The starting design is a nanobody (VHH) that sits against a helix of its target, with its CDR loops reaching to either side. The target is microtubule-associated proteins 1A/1B light chain 3C-like, from Batoidea.

Target sequence: MAVVHRGQAQRFKHRKPFAARKGESTLIRSKYPQKVPVIVERYPGEVYLSSLERTKYLVPQDVIMGHFNAIIRSRLALTSSQTIYLVVKNRSLTNMSVTIGEVDQEFKDSDGFLYISYASQEMFGAS

Starting nanobody: EVQLVESGGGVVQPGGSLRLSCVASRITSSLKVVAWYRQTPGNQRDWLATIDTGGSTMYADSVKGRFTVSRDNAKNTVYLQMNSLRPEDTALYYCRDLEYDYWGQGTLVTVSS

In silico complex, binder last:
Amino acid sequence: MAVVHRGQAQRFKHRKPFAARKGESTLIRSKYPQKVPVIVERYPGEVYLSSLERTKYLVPQDVIMGHFNAIIRSRLALTSSQTIYLVVKNRSLTNMSVTIGEVDQEFKDSDGFLYISYASQEMFGAS
Amino acid sequence: EVQLVESGGGVVQPGGSLRLSCVASRITSSLKVVAWYRQTPGNQRDWLATIDTGGSTMYADSVKGRFTVSRDNAKNTVYLQMNSLRPEDTALYYCRDLEYDYWGQGTLVTVSS
Repeated sequence: MAVVHRGQAQRFKHRKPFAARKGESTLIRSKYPQKVPVIVERYPGEVYLSSLERTKYLVPQDVIMGHFNAIIRSRLALTSSQTIYLVVKNRSLTNMSVTIGEVDQEFKDSDGFLYISYASQEMFGAS
Repeated sequence: EVQLVESGGGVVQPGGSLRLSCVASRITSSLKVVAWYRQTPGNQRDWLATIDTGGSTMYADSVKGRFTVSRDNAKNTVYLQMNSLRPEDTALYYCRDLEYDYWGQGTLVTVSS
């Protein structure tokens, strides 16, 4: 029994097969063309921040990443002194003025969802 | 379902000040991450300022130094203090709760002599 033993906290990609995820995202994007379906999860190995109760978010395309950061902080009930870093494709986003729509255009997964993780430490991409 | 109501708009001379208010219409609802926007006819809504639940603020460059967003959690109210108003600030002003993507109906600000 692997790290996914934590039941309903398993990562979205491990809970659902690709065809189900793609079908769901296609339906969501068709119904809400002005919004982005986003999967928000803790960065792997994060031990200080709690898991969000909800992992699926439908985010208006015009929301900038600084605003999205504030929304996630609100959902985590963090104080103003606590910082989180949003991570896409294993790199922390540093430009908080880009919109969720711009991030989606560049980093949307093949299943049609945009995946964003949050972490208590800044992540520098390595290849 | 949270509904927002803006107030405090009006007519003011150039160089004047106004304070806008944003409230949730339901007493049991709490404002979360609140942003202010404005819109002139024929244009998109422009973001101006945002305040998060912890009181941290962000501003568009066009209004830094003139506009201040604040909140009073005891009154469940978010304010936009607008100083040194200019004719180009004439617009319909909206508040938006970014967590739920809900908008108010807007309050009109006219800066004219």

All structures and binding effects here are computed rather than measured. Numbering is sequential along each chain, not by an antibody scheme.

Binder W47 and T50 hydrogen-bond to target H67, with binder M58 and L98 alongside, and binder V33 rests on target A70 and I71. Salt bridges surround this centre: binder D52, R96, E99 and D101 pair with target R73, D62, R75 and K35, respectively. This design is the first lead, and each variant is built on the current lead.

When T50→Y/R96→Y goes into the binder, predicted affinity falls sharply. The original residues supply a hydrogen bond to target H67 and the salt bridge to target D62. The variant cannot be placed reliably, so crowding at the first site and lost charge at the second are only inferences.

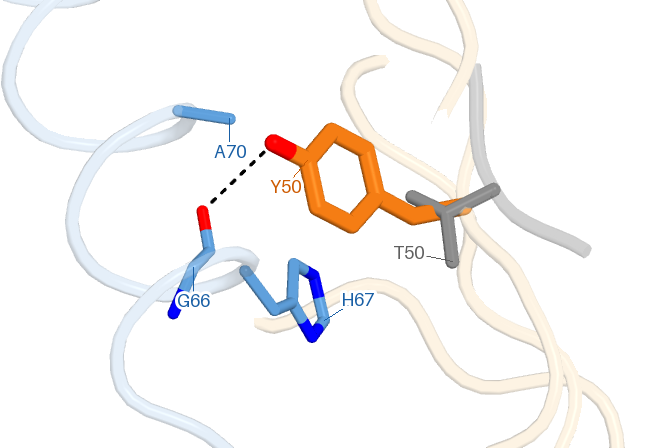
T50→Y beside target G66, H67 and A70, with the old side chain gray, the new one orange and target residues blue. The close-ups each come from a single predicted structure, whose polar contacts are dashed; the text goes by what most predictions agree on, which may be fewer bonds.

After L98→M/D101→F, the binder is predicted to hold on about as tightly as the current lead, which stays. Methionine adds target V63 to leucine's contacts, while phenylalanine trades the bridge to target K35 for a nonpolar patch at V59, P60, V63 and I71. Losses elsewhere, including binder V33's contact with target I71, may offset the gains.

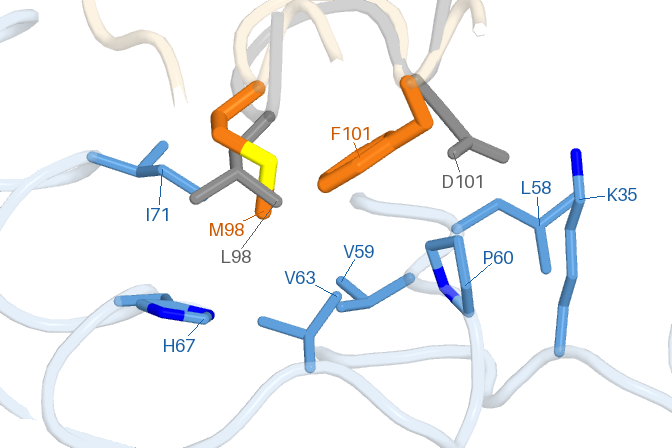
L98→M/D101→F near target K35, P60, V63, H67 and I71.

Against the current lead, M58→L/R96→W is predicted to make a far poorer binder. Methionine lay against target G66 and H67, and arginine paired with target D62. No dependable binding mode emerges, perhaps because an aromatic ring again replaces that positive charge.

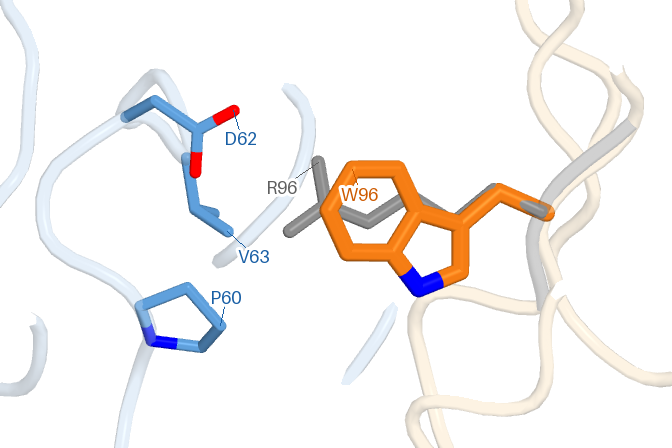
R96→W near target P60, D62 and V63, with the variant laid onto the earlier design's pose.

With D52→S/E99→N/Y100→R in the binder, computed affinity drops steeply. The acids that paired with target R73 and R75 are gone, and an arginine replaces a tyrosine that grazed target R75. A charge mismatch is plausible, though the new contacts are unresolved.

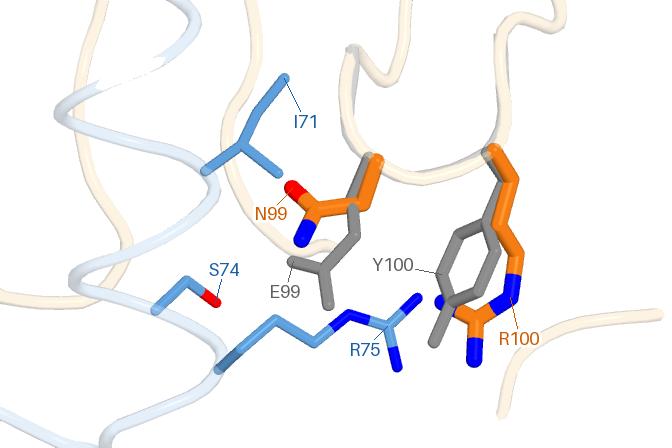
E99→N/Y100→R beside target I71, S74 and R75.

After T50→V/G54→S/L98→M, the binder is predicted to hold on more tightly than the current lead. Valine gives up threonine's hydrogen bond but stays against target H67, which gains contact with binder A35 and a hydrogen bond from binder Y37. Where glycine only grazed target S80, serine meets target T79 and S80 and bonds to R73. Methionine again reaches target V63. Together these gains appear to outweigh losses that include the bridge to target K35, and all three substitutions carry forward.

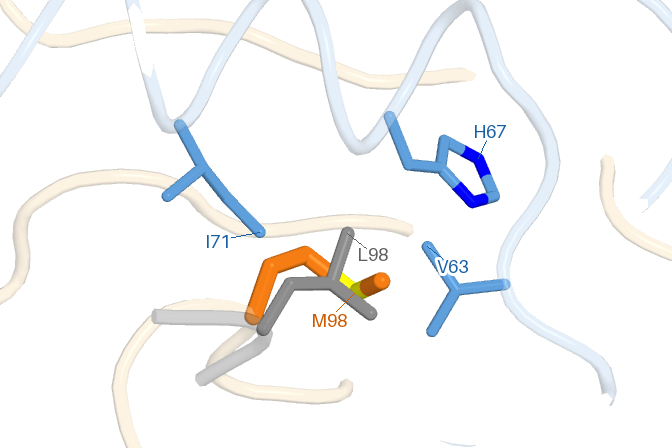
L98→M among target V63, H67 and I71.

Relative to this new lead, K32→I/V33→L/S56→L is expected to bind far more poorly. Binder K32 had no steady partner, V33 touched target A70, and binder S56 hydrogen-bonded to target R73. Losing that bond or crowding the helix could be responsible, but the complex is too uncertain to tell.

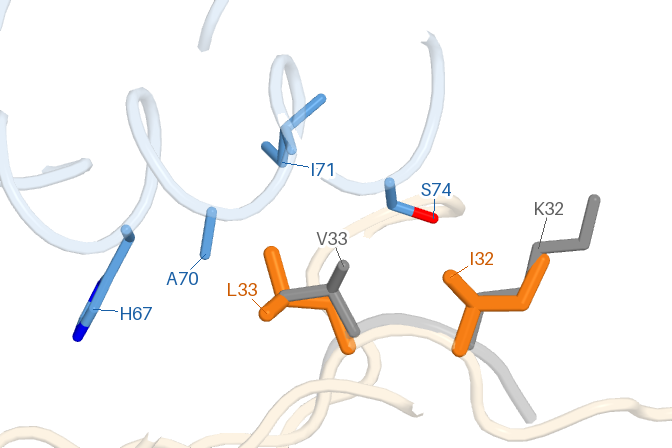
K32→I/V33→L near target H67, A70, I71 and S74.

Putting V50→A/D101→A into the binder lowers predicted affinity greatly. The replaced side chains rested on target H67 and P60, respectively. Alanine may be too short to fill either space, although no trustworthy pose is available to check.

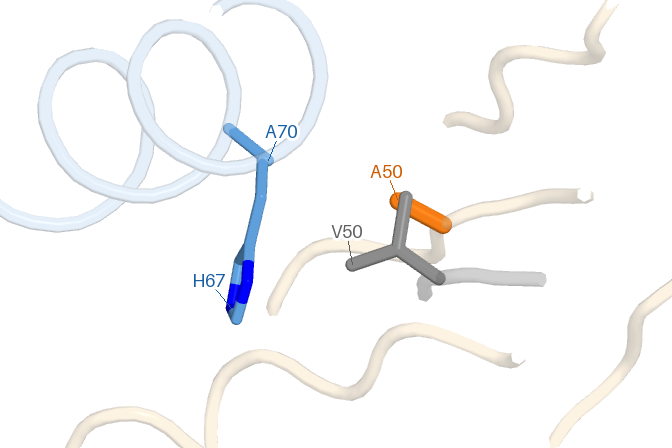
V50→A beside target H67 and A70.

After D52→S/T53→V/D101→S, the modelled grip is far looser than the current lead's. The first aspartate touched target A70 and bridged to R73, threonine skimmed target S74, and the second aspartate met target P60. The variant's placement is unclear, but losing the partner for target R73 is again a suspect.

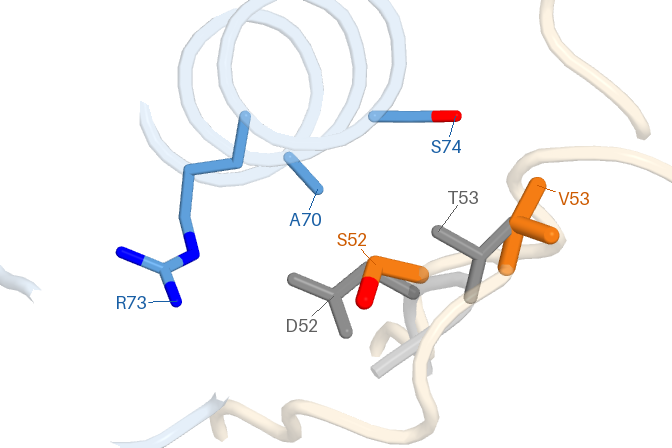
D52→S/T53→V near target A70, R73 and S74.

Against the current lead, E99→I/D101→F is predicted to make a better binder. Isoleucine surrenders the salt bridge to target R75 and only brushes that residue. Phenylalanine extends aspartate's contact with target P60 to V63 and I71, nonpolar side chains that suit an aromatic ring. Covering them may drive the gain, but D101→F was also part of an earlier neutral pair, so it cannot take sole credit. Both substitutions are kept.

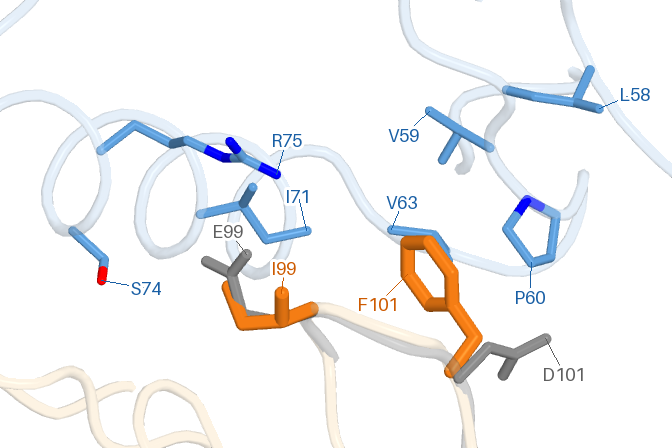
E99→I/D101→F with target P60, V63, I71 and R75.

When S54→T/M58→N is introduced, expected affinity falls a long way. Serine engaged target R73, T79 and S80, and methionine lay on target G66 and M96. With no reliable structure, an awkward extra methyl group and the loss of a long nonpolar side chain both remain possible causes.

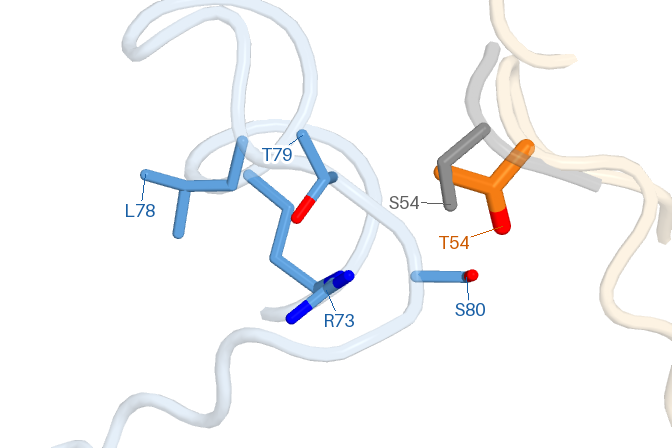
S54→T beside target R73, T79 and S80.

After T53→H/S56→W, the binder is expected to hold the target more tightly than the current lead does. Threonine hardly reached target S74, whereas histidine lies against target S74 and A77 and hydrogen-bonds to the L78 backbone. Tryptophan exchanges serine's hydrogen bond to target R73 for contact with A70 and R73, plausibly because its broad ring suits arginine's long side chain. Binder S54 switches its hydrogen bond from target R73 to the S80 backbone. This variant becomes the lead.

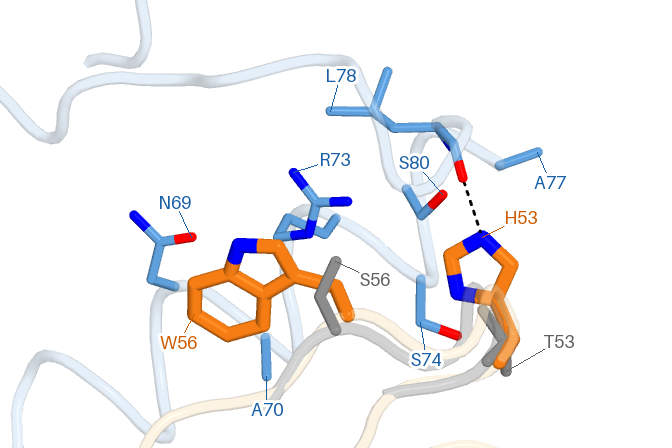
T53→H/S56→W with target A70, R73, S74, A77 and L78.

Compared with the current lead, V33→E/S54→Q/I99→N is predicted to be a much poorer binder. Glutamate gains hydrogen bonds to the target helix, but glutamine loses the bond to the target S80 backbone, and asparagine finds no steady partner. Binder Y37 and W47 also leave target H67. These losses, and perhaps the cost of burying a charge, seem to outweigh the new bonds.

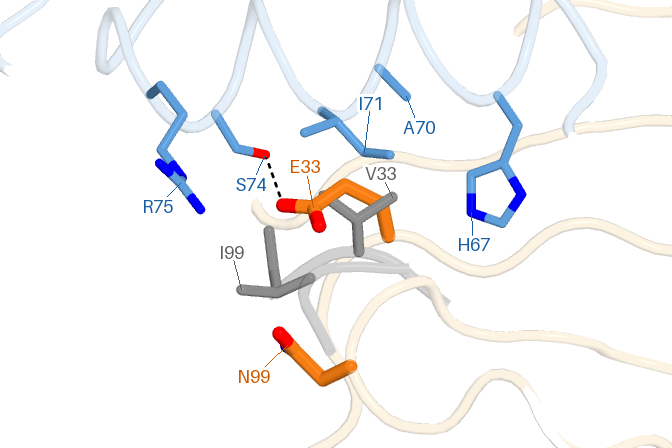
V33→E/I99→N near target H67, A70, I71, S74 and R75.

With H53→S/S54→T in place, computed affinity falls heavily. Serine retains none of histidine's contacts with target S74, A77 and L78. Threonine still touches target T79 and S80 but lacks the backbone hydrogen bond, suggesting that mere contact with this loop is not enough.

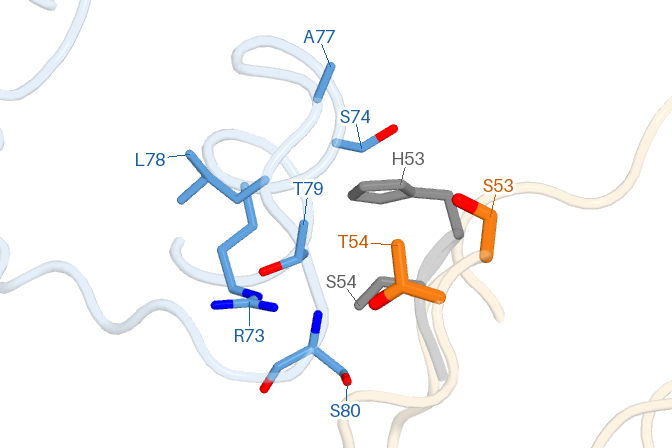
H53→S/S54→T beside target S74, A77, L78, T79 and S80.

After V33→M/F101→L, the predicted hold is much weaker than the current lead's. Valine sat on target A70, and phenylalanine covered target P60, V63 and I71. Methionine may be too long and leucine too small, though the variant has no convincing placement.

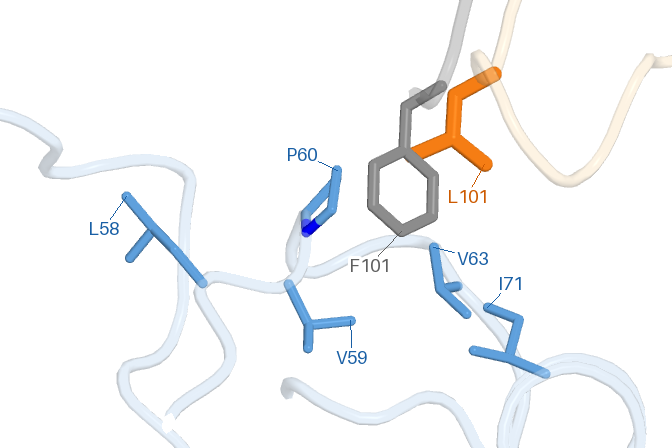
F101→L near target P60, V63 and I71.

Against the current lead, V33→T/A35→Q is modelled as a far poorer binder. The small nonpolar originals touched target A70 and H67, respectively. Added polarity or bulk may fit badly so close to the helix, but the new contacts cannot be established.

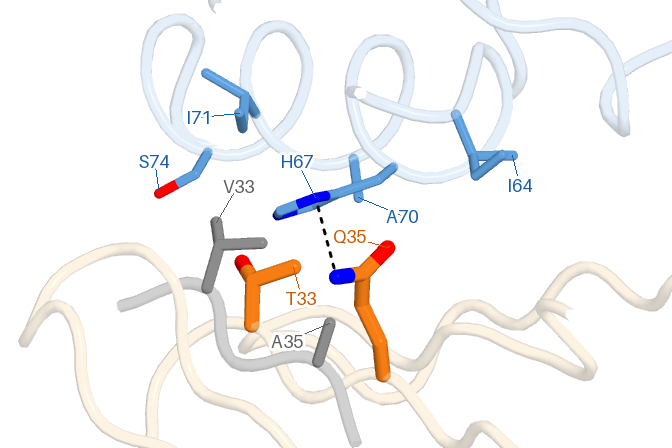
V33→T/A35→Q with target I64, H67, A70 and I71.

When D52→V/H53→L/R96→K goes in, predicted affinity drops markedly. The binder shifts: valine meets target I71, while leucine and lysine only skim target H67 and L78. The bridges to target R73 and D62 disappear, as do the bonds to the target's loop backbone, suggesting that these polar links together set the orientation.

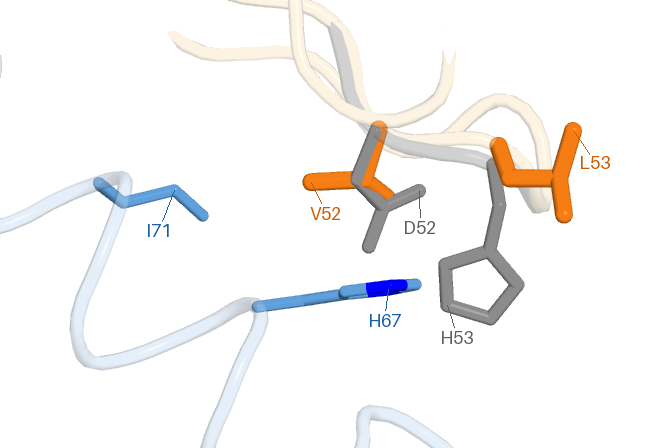
D52→V/H53→L near target H67 and I71, with the old binder laid onto the new pose.

After D52→L/M98→F/F101→W, the binder is computed to hold on far more loosely than the current lead. Leucine cannot bridge to target R73, and two bulkier side chains may overfill the shared patch at target V63 and I71. No reliable complex supports either explanation over the other.

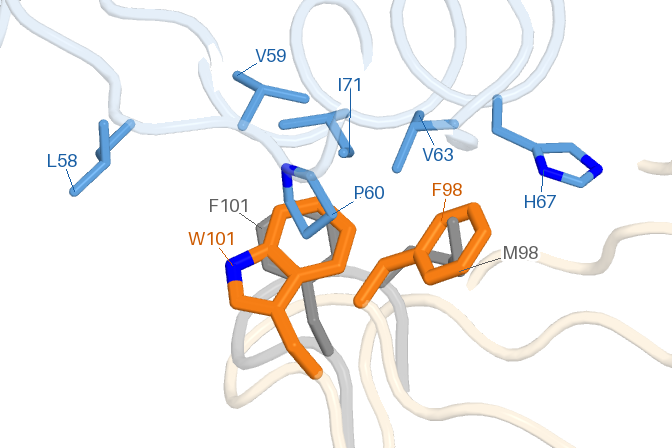
M98→F/F101→W among target P60, V63, H67 and I71.

Relative to the current lead, V50→H/I99→L is predicted to bind much more poorly. Histidine adds a hydrogen bond to target H67 and reaches G66 and A70, while leucine remains as peripheral as isoleucine. Binder S54 swaps its bond to the target S80 backbone for one to R73. These contacts do not readily explain so large a loss.

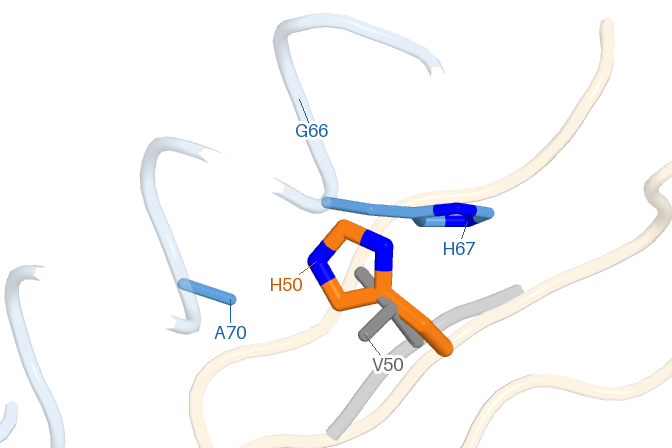
V50→H beside target G66, H67 and A70.

The best design carries T50→V/T53→H/G54→S/S56→W/L98→M/E99→I/D101→F. It is predicted to bind far better than the start, and its modelled interface is confident.

Final nanobody: EVQLVESGGGVVQPGGSLRLSCVASRITSSLKVVAWYRQTPGNQRDWLAVIDHSGWTMYADSVKGRFTVSRDNAKNTVYLQMNSLRPEDTALYYCRDMIYFYWGQGTLVTVSS

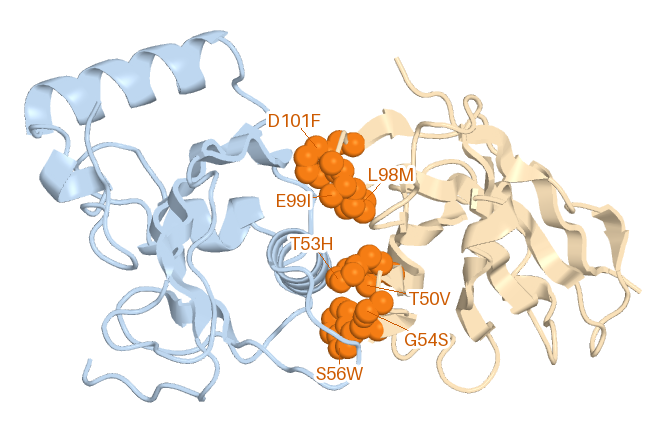
The final complex, with the target pale blue, the binder pale orange and side chains that differ from the start as orange spheres.

The predictions favor enclosing target H67 with small binder residues at A35 and V50 and aromatic ones at Y37 and W47. Binder M98 and F101 supply nonpolar cover for the patch at target P60, V63 and I71, while binder V33 and W56 rest on target A70. The target's L78 to S80 loop offers backbone hydrogen bonds, which binder H53 and S54 take up. An acid at binder position 52 and arginine at 96 appear worth keeping for target R73 and D62, whereas the bridges to target K35 and R75 can be traded away.

Variants that remove the favored charges, enlarge binder positions 33, 35 or 50, or lose the backbone bonds all fare badly in the predictions. Because the substitutions come in groups, these preferences describe combinations more securely than single residues.